# Tuning a nanobody against an SCP2 domain-containing protein

The target is an SCP2 domain-containing protein from Rugosimonospora.

Target sequence: MPDPTVELFDRLARRGHDPFLEQVRGTVRFDLATDAEILYWSVTIDRGNVRVSRDEGDADCIVHTTKARFDRVATGSANAMAMLLRAEMIVHGDVQLLVMLERLLPGPPGARGPQLALGLR

Starting nanobody, numbered sequentially rather than by an antibody scheme: QVQLQESGGGLVQAGGSLRLSCAGSGRTSGLFRMAWFRQAPGKEREFVSSISLETGFAVYRDSVKGRFTIARDNAANAVYLQMNSLKPEDTAVYYCAAKRRNRDFAYWGQGTQVTVSS

This is the structural model for those sequences.
């Protein structure tokens, strides 16, 4: 079965340079809990360039949630900001980095509003 | 080098509580997560709970959620496992473990026996 979280981070890694992120610098680390371990993804943004790694190093923004909850974000079945408001996702550090990154996450199935108009996926 | 010492195990009746402690000594700066594992006779060691020393983010195996609480005390280089509503299936040797970033759990205590009688 395809892993939607892996597919999301692979898609982010392939974006390369993003002009709307030219003024953004920082690292967001996603700590995704399973029943037996924590999975880590780090997304580093530097002057529009987006890189993804499995490094457990320091980050400007650290996101804690479960793998199962994040799978729903990765498929567009749930919204990351709504999950934050419901305390299904806990954020440490510079939340503005997550807000900027959230615009690159998939929208709900069938929703094609401002993200399509701006060329964001 | 990090040394880990567990304490607080013992015999308790079903429904009871125990509090396990794990004290770390040696080169404890730079530890990333600490965890509790357990092993019953004839079974593989299994994850119970872990906590980030960086953020306090705690993770639990499903069968102990709501009954067990992990806590950290960074100043004392210690972690604790409060175990409530204990069941006979919780009987095991409980091990404290610690890891550094980007490494597997490499530091292990000697274990403390928890026995829950029916």
């Amino acid at each position: 079965m395809p892993d939607p979280t892996v597919e999301l981070f692979d898609r982010l890694a392939r974006r390369g340079h993003d002009p709307f992120l030219e003024q953004v610098r920082g690292t967001v680390r996603f700590d995704l809990a399973t029943d037996a371990e924590i999975l880590y993804w780090s997304v580093t943004i530097d002057r529009g360039n987006v890189r993804v790694s499995r490094d457990e190093g320091d980050a400007d923004c650290i996101v804690h949630t479960t793998k199962a909850r994040f799978d729903r974000v990765a498929t567009g079945s749930a919204n990351a900001m709504a999950m934050l408001l419901r305390a299904e996702m806990i954020v440490h550090g510079d939340v503005q980095l997550l807000v900027m990154l959230e615009r690159l996450l998939p929208g709900p199935p069938g929703a094609r509003g401002p993200q399509l108009a701006l060329g964001l996926r | 080098q990090v040394q880990l010492q567990e304490s607080g195990g013992g015999l308790v009746q079903a429904g009871g509580s125990l509090r396990l402690s794990c004290a770390g000594s040696g080169r404890t700066s730079g530890l990333f997560r600490m965890a509790w594992f357990r092993q019953a006779p004839g079974k593989e060691r299994e994850f119970v709970s872990s906590i980030s020393l960086e953020t306090g983010f705690a993770v639990y195996r499903d069968s102990v959620k709501g009954r067990f609480t992990i806590a950290r005390d960074n100043a004392a280089n210690a972690v604790y496992l409060q175990m409530n509503s204990l069941k006979p299936e919780d009987t095991a040797v409980y091990y404290c473990a610690a890891k550094r970033r980007n490494r597997d759990f490499a530091y292990w205590g000697q274990g403390t026996q928890v026995t829950v009688s029916s």

All structures and binding effects described here are predicted by computation, and none has been measured.

## Trial 1: Asn102Gly

Asn102Gly, in CDR3, is predicted to diminish binding sharply. Asn102 hydrogen-bonds to target Asp55, and holds target Glu56 through packing and backbone hydrogen bonds. With glycine, no reliable binding arrangement emerges, perhaps because losing the side chain both removes contacts and loosens the loop. The starting design remains the baseline.

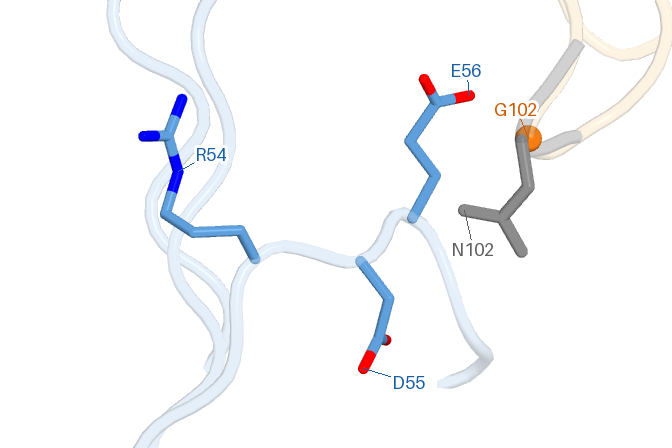
Asn102Gly near target Arg54, Asp55 and Glu56, with the old side chain gray, the new residue orange and target residues blue. Only one of the repeated predictions is pictured each time, with dashes for its possible hydrogen bonds; only those that persist from model to model count as bonds in the text.

## Trial 2: Ala106Ser

The predicted effect of Ala106Ser, also in CDR3, is positive. Neither residue touches the target consistently, and elsewhere binder Phe57 stops packing against target Ile38, so the contacts do not explain the gain. Ser106 joins the baseline.

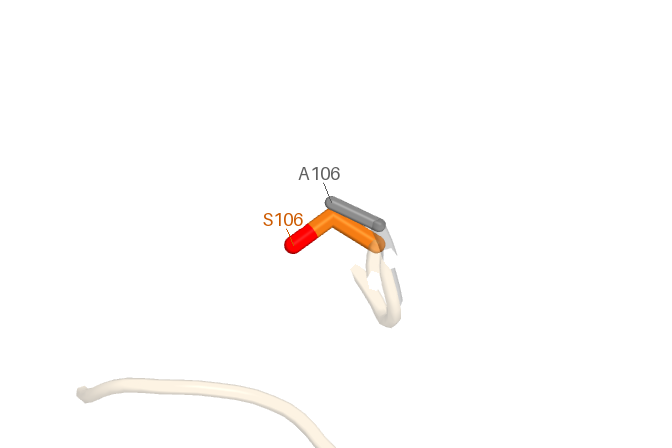
Ala106Ser, with no target residue close enough to draw.

## Trial 3: Thr55Tyr

Thr55Tyr, in CDR2, has a strongly negative predicted effect. Threonine hydrogen-bonds to target His64 and rests against both it and target His92. Tyrosine makes no lasting contact, and the nanobody docks differently, suggesting that the ring does not fit here. Thr55 stays.

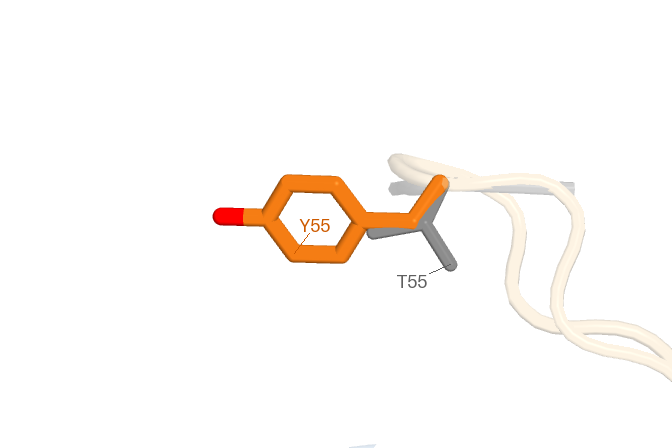
Thr55Tyr, with the old binder overlaid on the new pose and no target residue near enough to draw.

## Trial 4: Phe32Ile

In CDR1, Phe32Ile is predicted to diminish binding greatly. The phenylalanine ring lies against target Arg29, Tyr40 and Glu56, whereas the isoleucine variant cannot be placed with confidence. A branched side chain may be a poor substitute for that flat face. The baseline is unchanged.

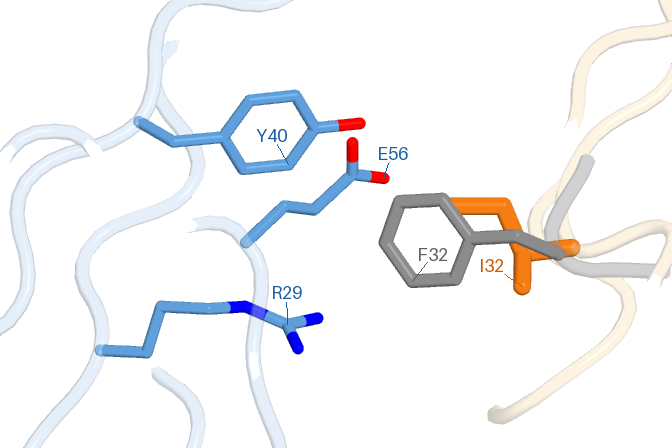
Phe32Ile beside target Arg29, Tyr40 and Glu56.

## Trial 5: Phe57Tyr/Ala58Pro

The CDR2 pair Phe57Tyr/Ala58Pro is predicted to boost binding. Tyr57 keeps phenylalanine's packing against target His64 and also reaches target Ile90, while binder Thr55 gains contact with target Ile62. Position 58 has no consistent contact before or after, though proline might stiffen the backbone. Neither mutation can be credited alone, and both enter the baseline.

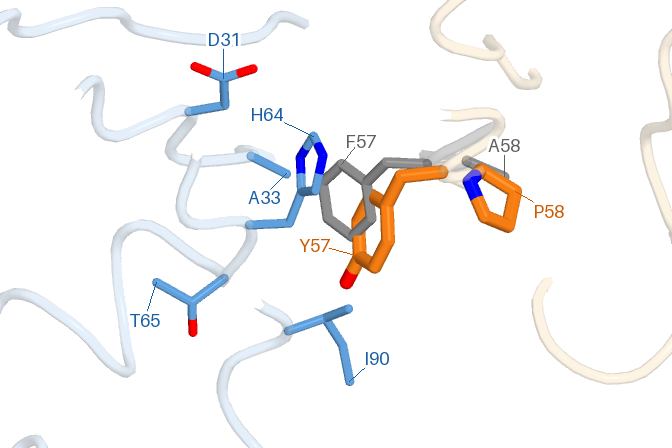
Phe57Tyr/Ala58Pro with target Asp31, Ala33, His64, Thr65 and Ile90.

## Trial 6: Phe32Ser

For Phe32Ser, the predicted effect is negative. Serine trades the ring's packing against target Arg29, Tyr40 and Glu56 for a hydrogen bond to that glutamate. Binder Phe47 and Val59 also lose their respective contacts with target Ala36 and Ile38. The new bond apparently cannot repay the lost packing, and Phe32 stays.

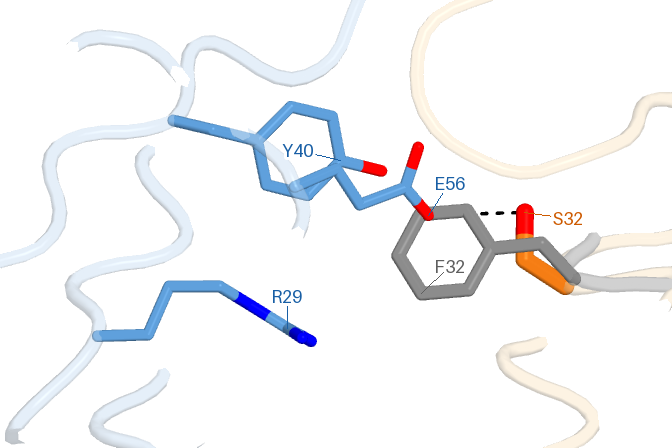
Phe32Ser beside target Arg29, Tyr40 and Glu56.

## Trial 7: Glu54Asp

Glu54Asp, in CDR2, is predicted to diminish binding. Both acids form a salt bridge with target Arg29. The shorter aspartate avoids the like charges of target Asp31 and Asp58, but no longer packs against target Ile62. Glutamate's reach seems worth the possible repulsion, and the baseline keeps it.

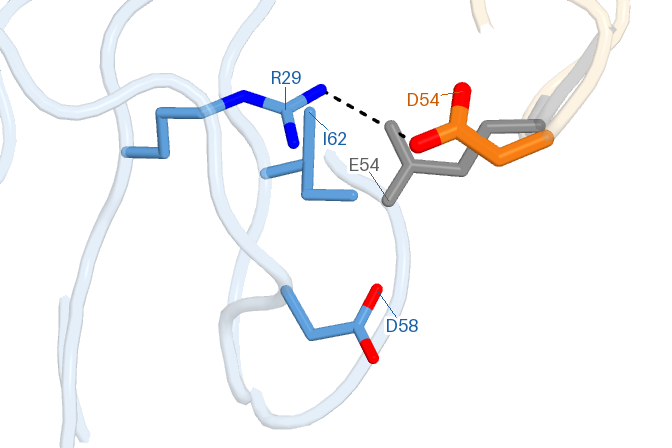
Glu54Asp with target Arg29, Asp58 and Ile62.

## Trial 8: Glu54Val

Glu54Val has a large negative predicted effect. Valine loses both the salt bridge to target Arg29 and the packing against target Ile62, and the nanobody shifts position. Since aspartate fares less badly, the negative charge probably helps locate this loop. Glu54 remains.

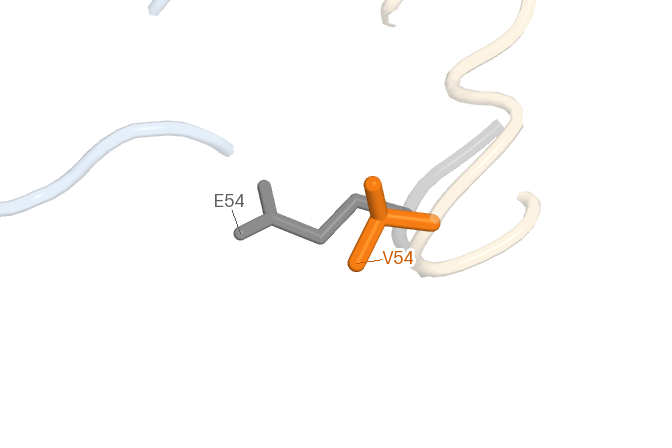
Glu54Val, with the old binder overlaid on the new pose and no target residue within drawing range.

## Trial 9: Thr55Arg/Arg101Val

Together, Thr55Arg/Arg101Val are predicted to diminish binding severely. In the baseline, Thr55 nestles against target Ile62, His64 and His92. Arg101, in CDR3, forms a salt bridge with target Asp58 and a hydrogen bond to the backbone of target Glu56. The variant yields no dependable complex. Crowding at 55, lost polar contacts at 101, or both could be responsible, and neither mutation is kept.

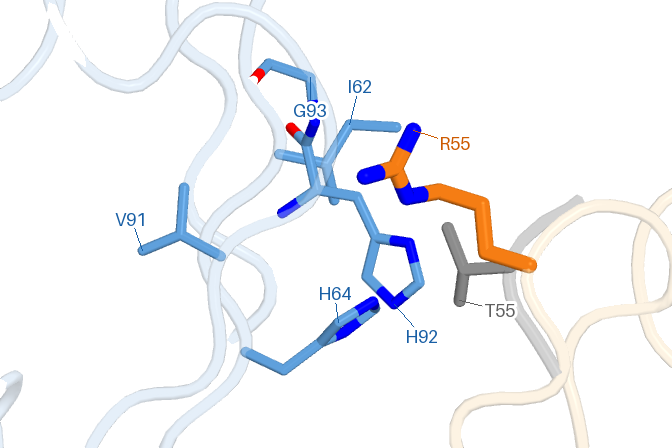
Thr55Arg, with the variant overlaid on the earlier pose, near target Ile62, His64 and His92.

## Trial 10: Tyr57Met

The predicted effect of Tyr57Met is strongly negative. Methionine preserves packing against target His64 and Ile90 and adds target His92, while binder Thr55 loses target Ile62. A rigid ring may support the neighboring contacts better than a flexible chain, even one that reaches an extra partner. Tyr57 stays.

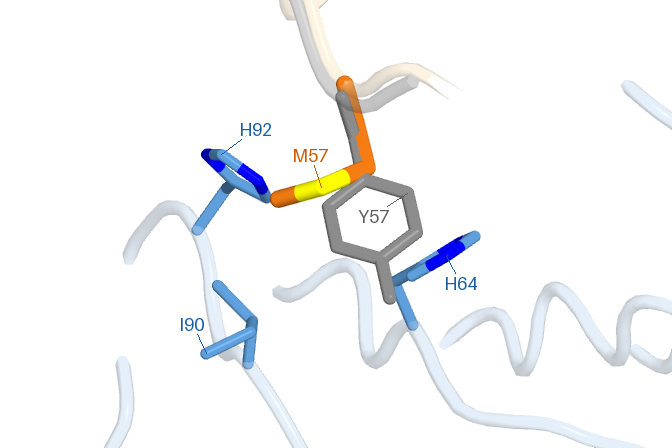
Tyr57Met with target His64, Ile90 and His92.

## Trial 11: Val59Gly

Val59Gly, in CDR2, is predicted to diminish binding steeply. Valine covers a small hydrophobic patch formed by target Ala33 and Ile38. The glycine variant has no trustworthy placement, plausibly because it leaves that patch bare and makes the backbone more mobile. Val59 is retained.

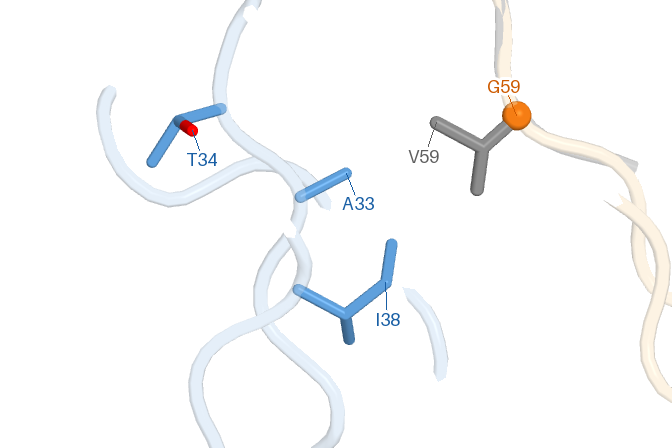
Val59Gly, with the variant overlaid on the earlier pose, near target Ala33, Thr34 and Ile38.

## Trial 12: Phe32Ile

On the current baseline, Phe32Ile has a strongly negative predicted effect. Of the ring's target partners, isoleucine keeps Glu56 but loses Arg29 and Tyr40. Binder Glu54 also parts from target Ile62. Isoleucine fares worse than serine, so hydrophobicity alone seems insufficient here. The baseline stands.

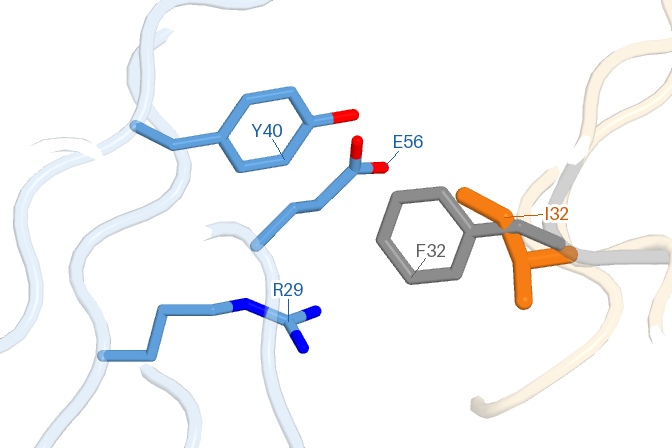
Phe32Ile with target Arg29, Tyr40 and Glu56.

## Trial 13: Thr55Leu

Thr55Leu is predicted to diminish binding greatly. The hydrogen bond to target His64 disappears along with threonine's packing, and leucine merely grazes target Gly93 in an altered binding arrangement. As with tyrosine, extra bulk may be the obstacle, here compounded by the missing hydroxyl. Thr55 stays.

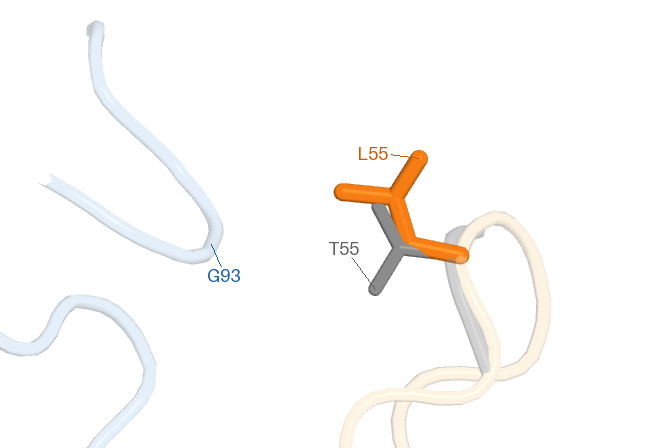
Thr55Leu near target Gly93, with the old binder overlaid on the new pose.

## Trial 14: Thr55Ser/Tyr57Arg

For Thr55Ser/Tyr57Arg, the predicted effect is large and negative. The original pair covers target Ile62, His64, Ile90 and His92, but the variant cannot be docked reliably. Serine keeps a hydroxyl while losing a methyl group, and arginine brings charge to a partly hydrophobic surface. Either could be costly, and neither is carried forward.

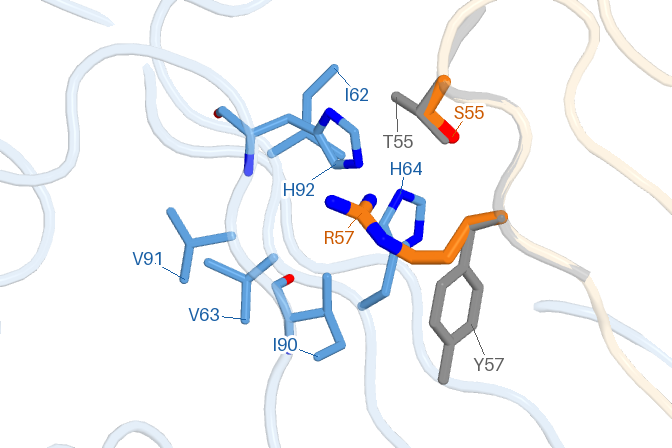
Thr55Ser/Tyr57Arg, with the variant overlaid on the earlier pose, near target Ile62, His64, Ile90 and His92.

## Trial 15: Glu54Met

Glu54Met is predicted to diminish binding sharply. Methionine has roughly glutamate's length but cannot form the salt bridge to target Arg29. It finds no regular partner, and the nanobody sits differently. Together with aspartate and valine, this suggests that both charge and reach matter. Glu54 remains.

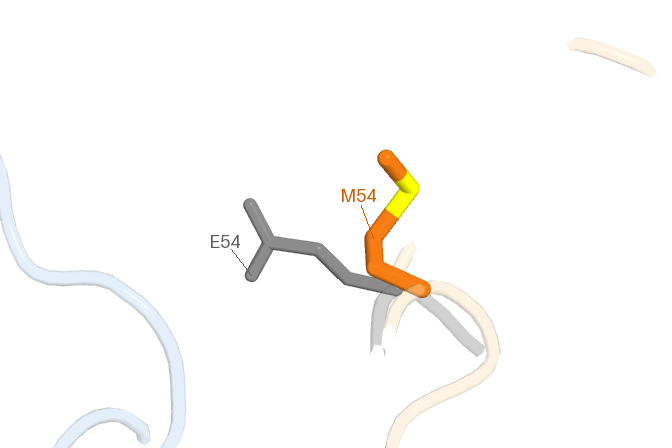
Glu54Met, with the old binder overlaid on the new pose and no target residue close enough to show.

## Trial 16: Arg33Asn

Arg33Asn, in CDR1, is predicted to boost binding. Arginine packs against target Ile38, whereas asparagine hydrogen-bonds to target Tyr40. Binder Arg61, in the framework, also gains contact with target Asp35. A compact amide may suit this spot better than a long cation with no salt bridge to the target. Asn33 joins the baseline.

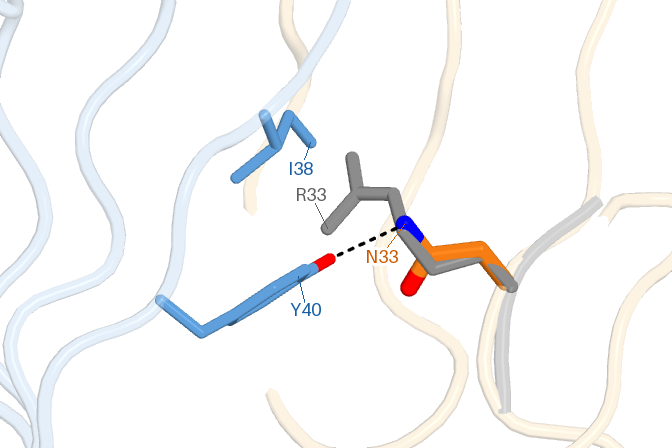
Arg33Asn beside target Ile38 and Tyr40.

## Trial 17: Phe32Ile/Arg101Lys

Phe32Ile/Arg101Lys has a strongly negative predicted effect. Ile32 loses target Arg29 and only brushes target Tyr40 and Glu56, while binder Asn33 loses its hydrogen bond. Lys101 keeps the salt bridge to target Asp58 but not the bond to the backbone of target Glu56. Given its earlier results, Phe32Ile could account for the decline, leaving lysine's effect unknown. Neither is kept.

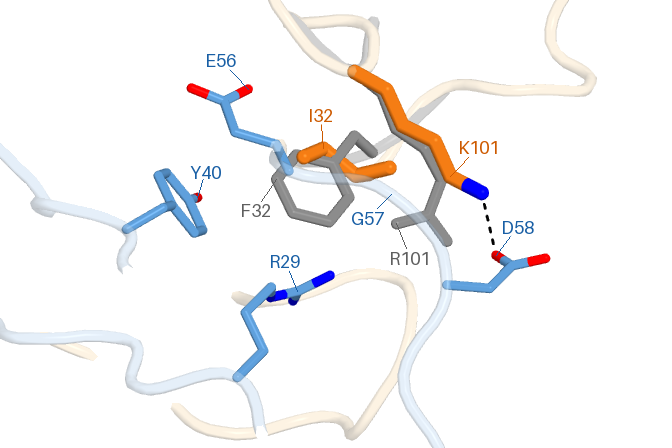
Phe32Ile/Arg101Lys with target Arg29, Tyr40, Glu56, Gly57 and Asp58.

## Trial 18: Asn102Ala

Asn102Ala is predicted to diminish binding greatly. Alanine's backbone still hydrogen-bonds to target Glu56, but asparagine's other contacts with that residue and target Asp55 vanish. Binder Arg61 and Arg101 also lose packing against target Asp35 and Gly57, respectively. Since both alanine and glycine fare badly, the missing amide is a likelier cause than flexibility alone. Asn102 stays.

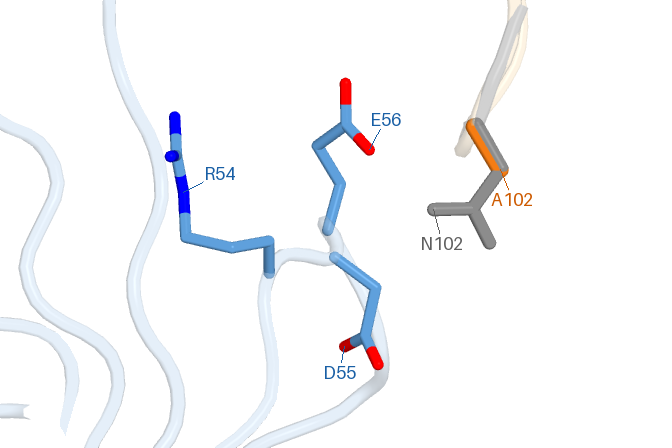
Asn102Ala near target Arg54, Asp55 and Glu56.

## What the target wants from a binder

The best design carries Arg33Asn/Phe57Tyr/Ala58Pro/Ala106Ser, which together are predicted to boost binding greatly over the start, with a confidently modelled interface.

Final sequence: QVQLQESGGGLVQAGGSLRLSCAGSGRTSGLFNMAWFRQAPGKEREFVSSISLETGYPVYRDSVKGRFTIARDNAANAVYLQMNSLKPEDTAVYYCAAKRRNRDFSYWGQGTQVTVSS

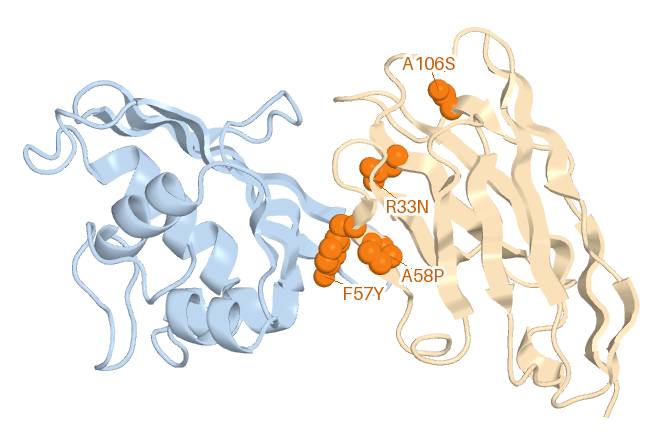
The whole final complex, with the target pale blue, the binder pale orange and side chains that differ from the start as orange spheres.

In CDR1, the predictions favor an aromatic ring at 32 against target Arg29, Tyr40 and Glu56, and a short amide at 33 to bond with that tyrosine.

In CDR2, they favor glutamate at 54 to pair with target Arg29, compact threonine at 55 to bond with target His64, a ring at 57 over target His64 and Ile90, and hydrophobic valine at 59 against target Ala33 and Ile38. The gain from Tyr57 and Pro58 is shown only for the pair.

In CDR3, they favor asparagine at 102, hydrogen-bonded to the target's acidic loop. Binder Lys99 and Arg101 form salt bridges there with target Glu56 and Asp58, though neither is tested alone. Binder Ser106 is favored for reasons the contacts leave open.

The predictions argue against removing the rings at 32 or 57, shortening or neutralizing the acid at 54, enlarging 55, and trimming the side chains at 59 or 102.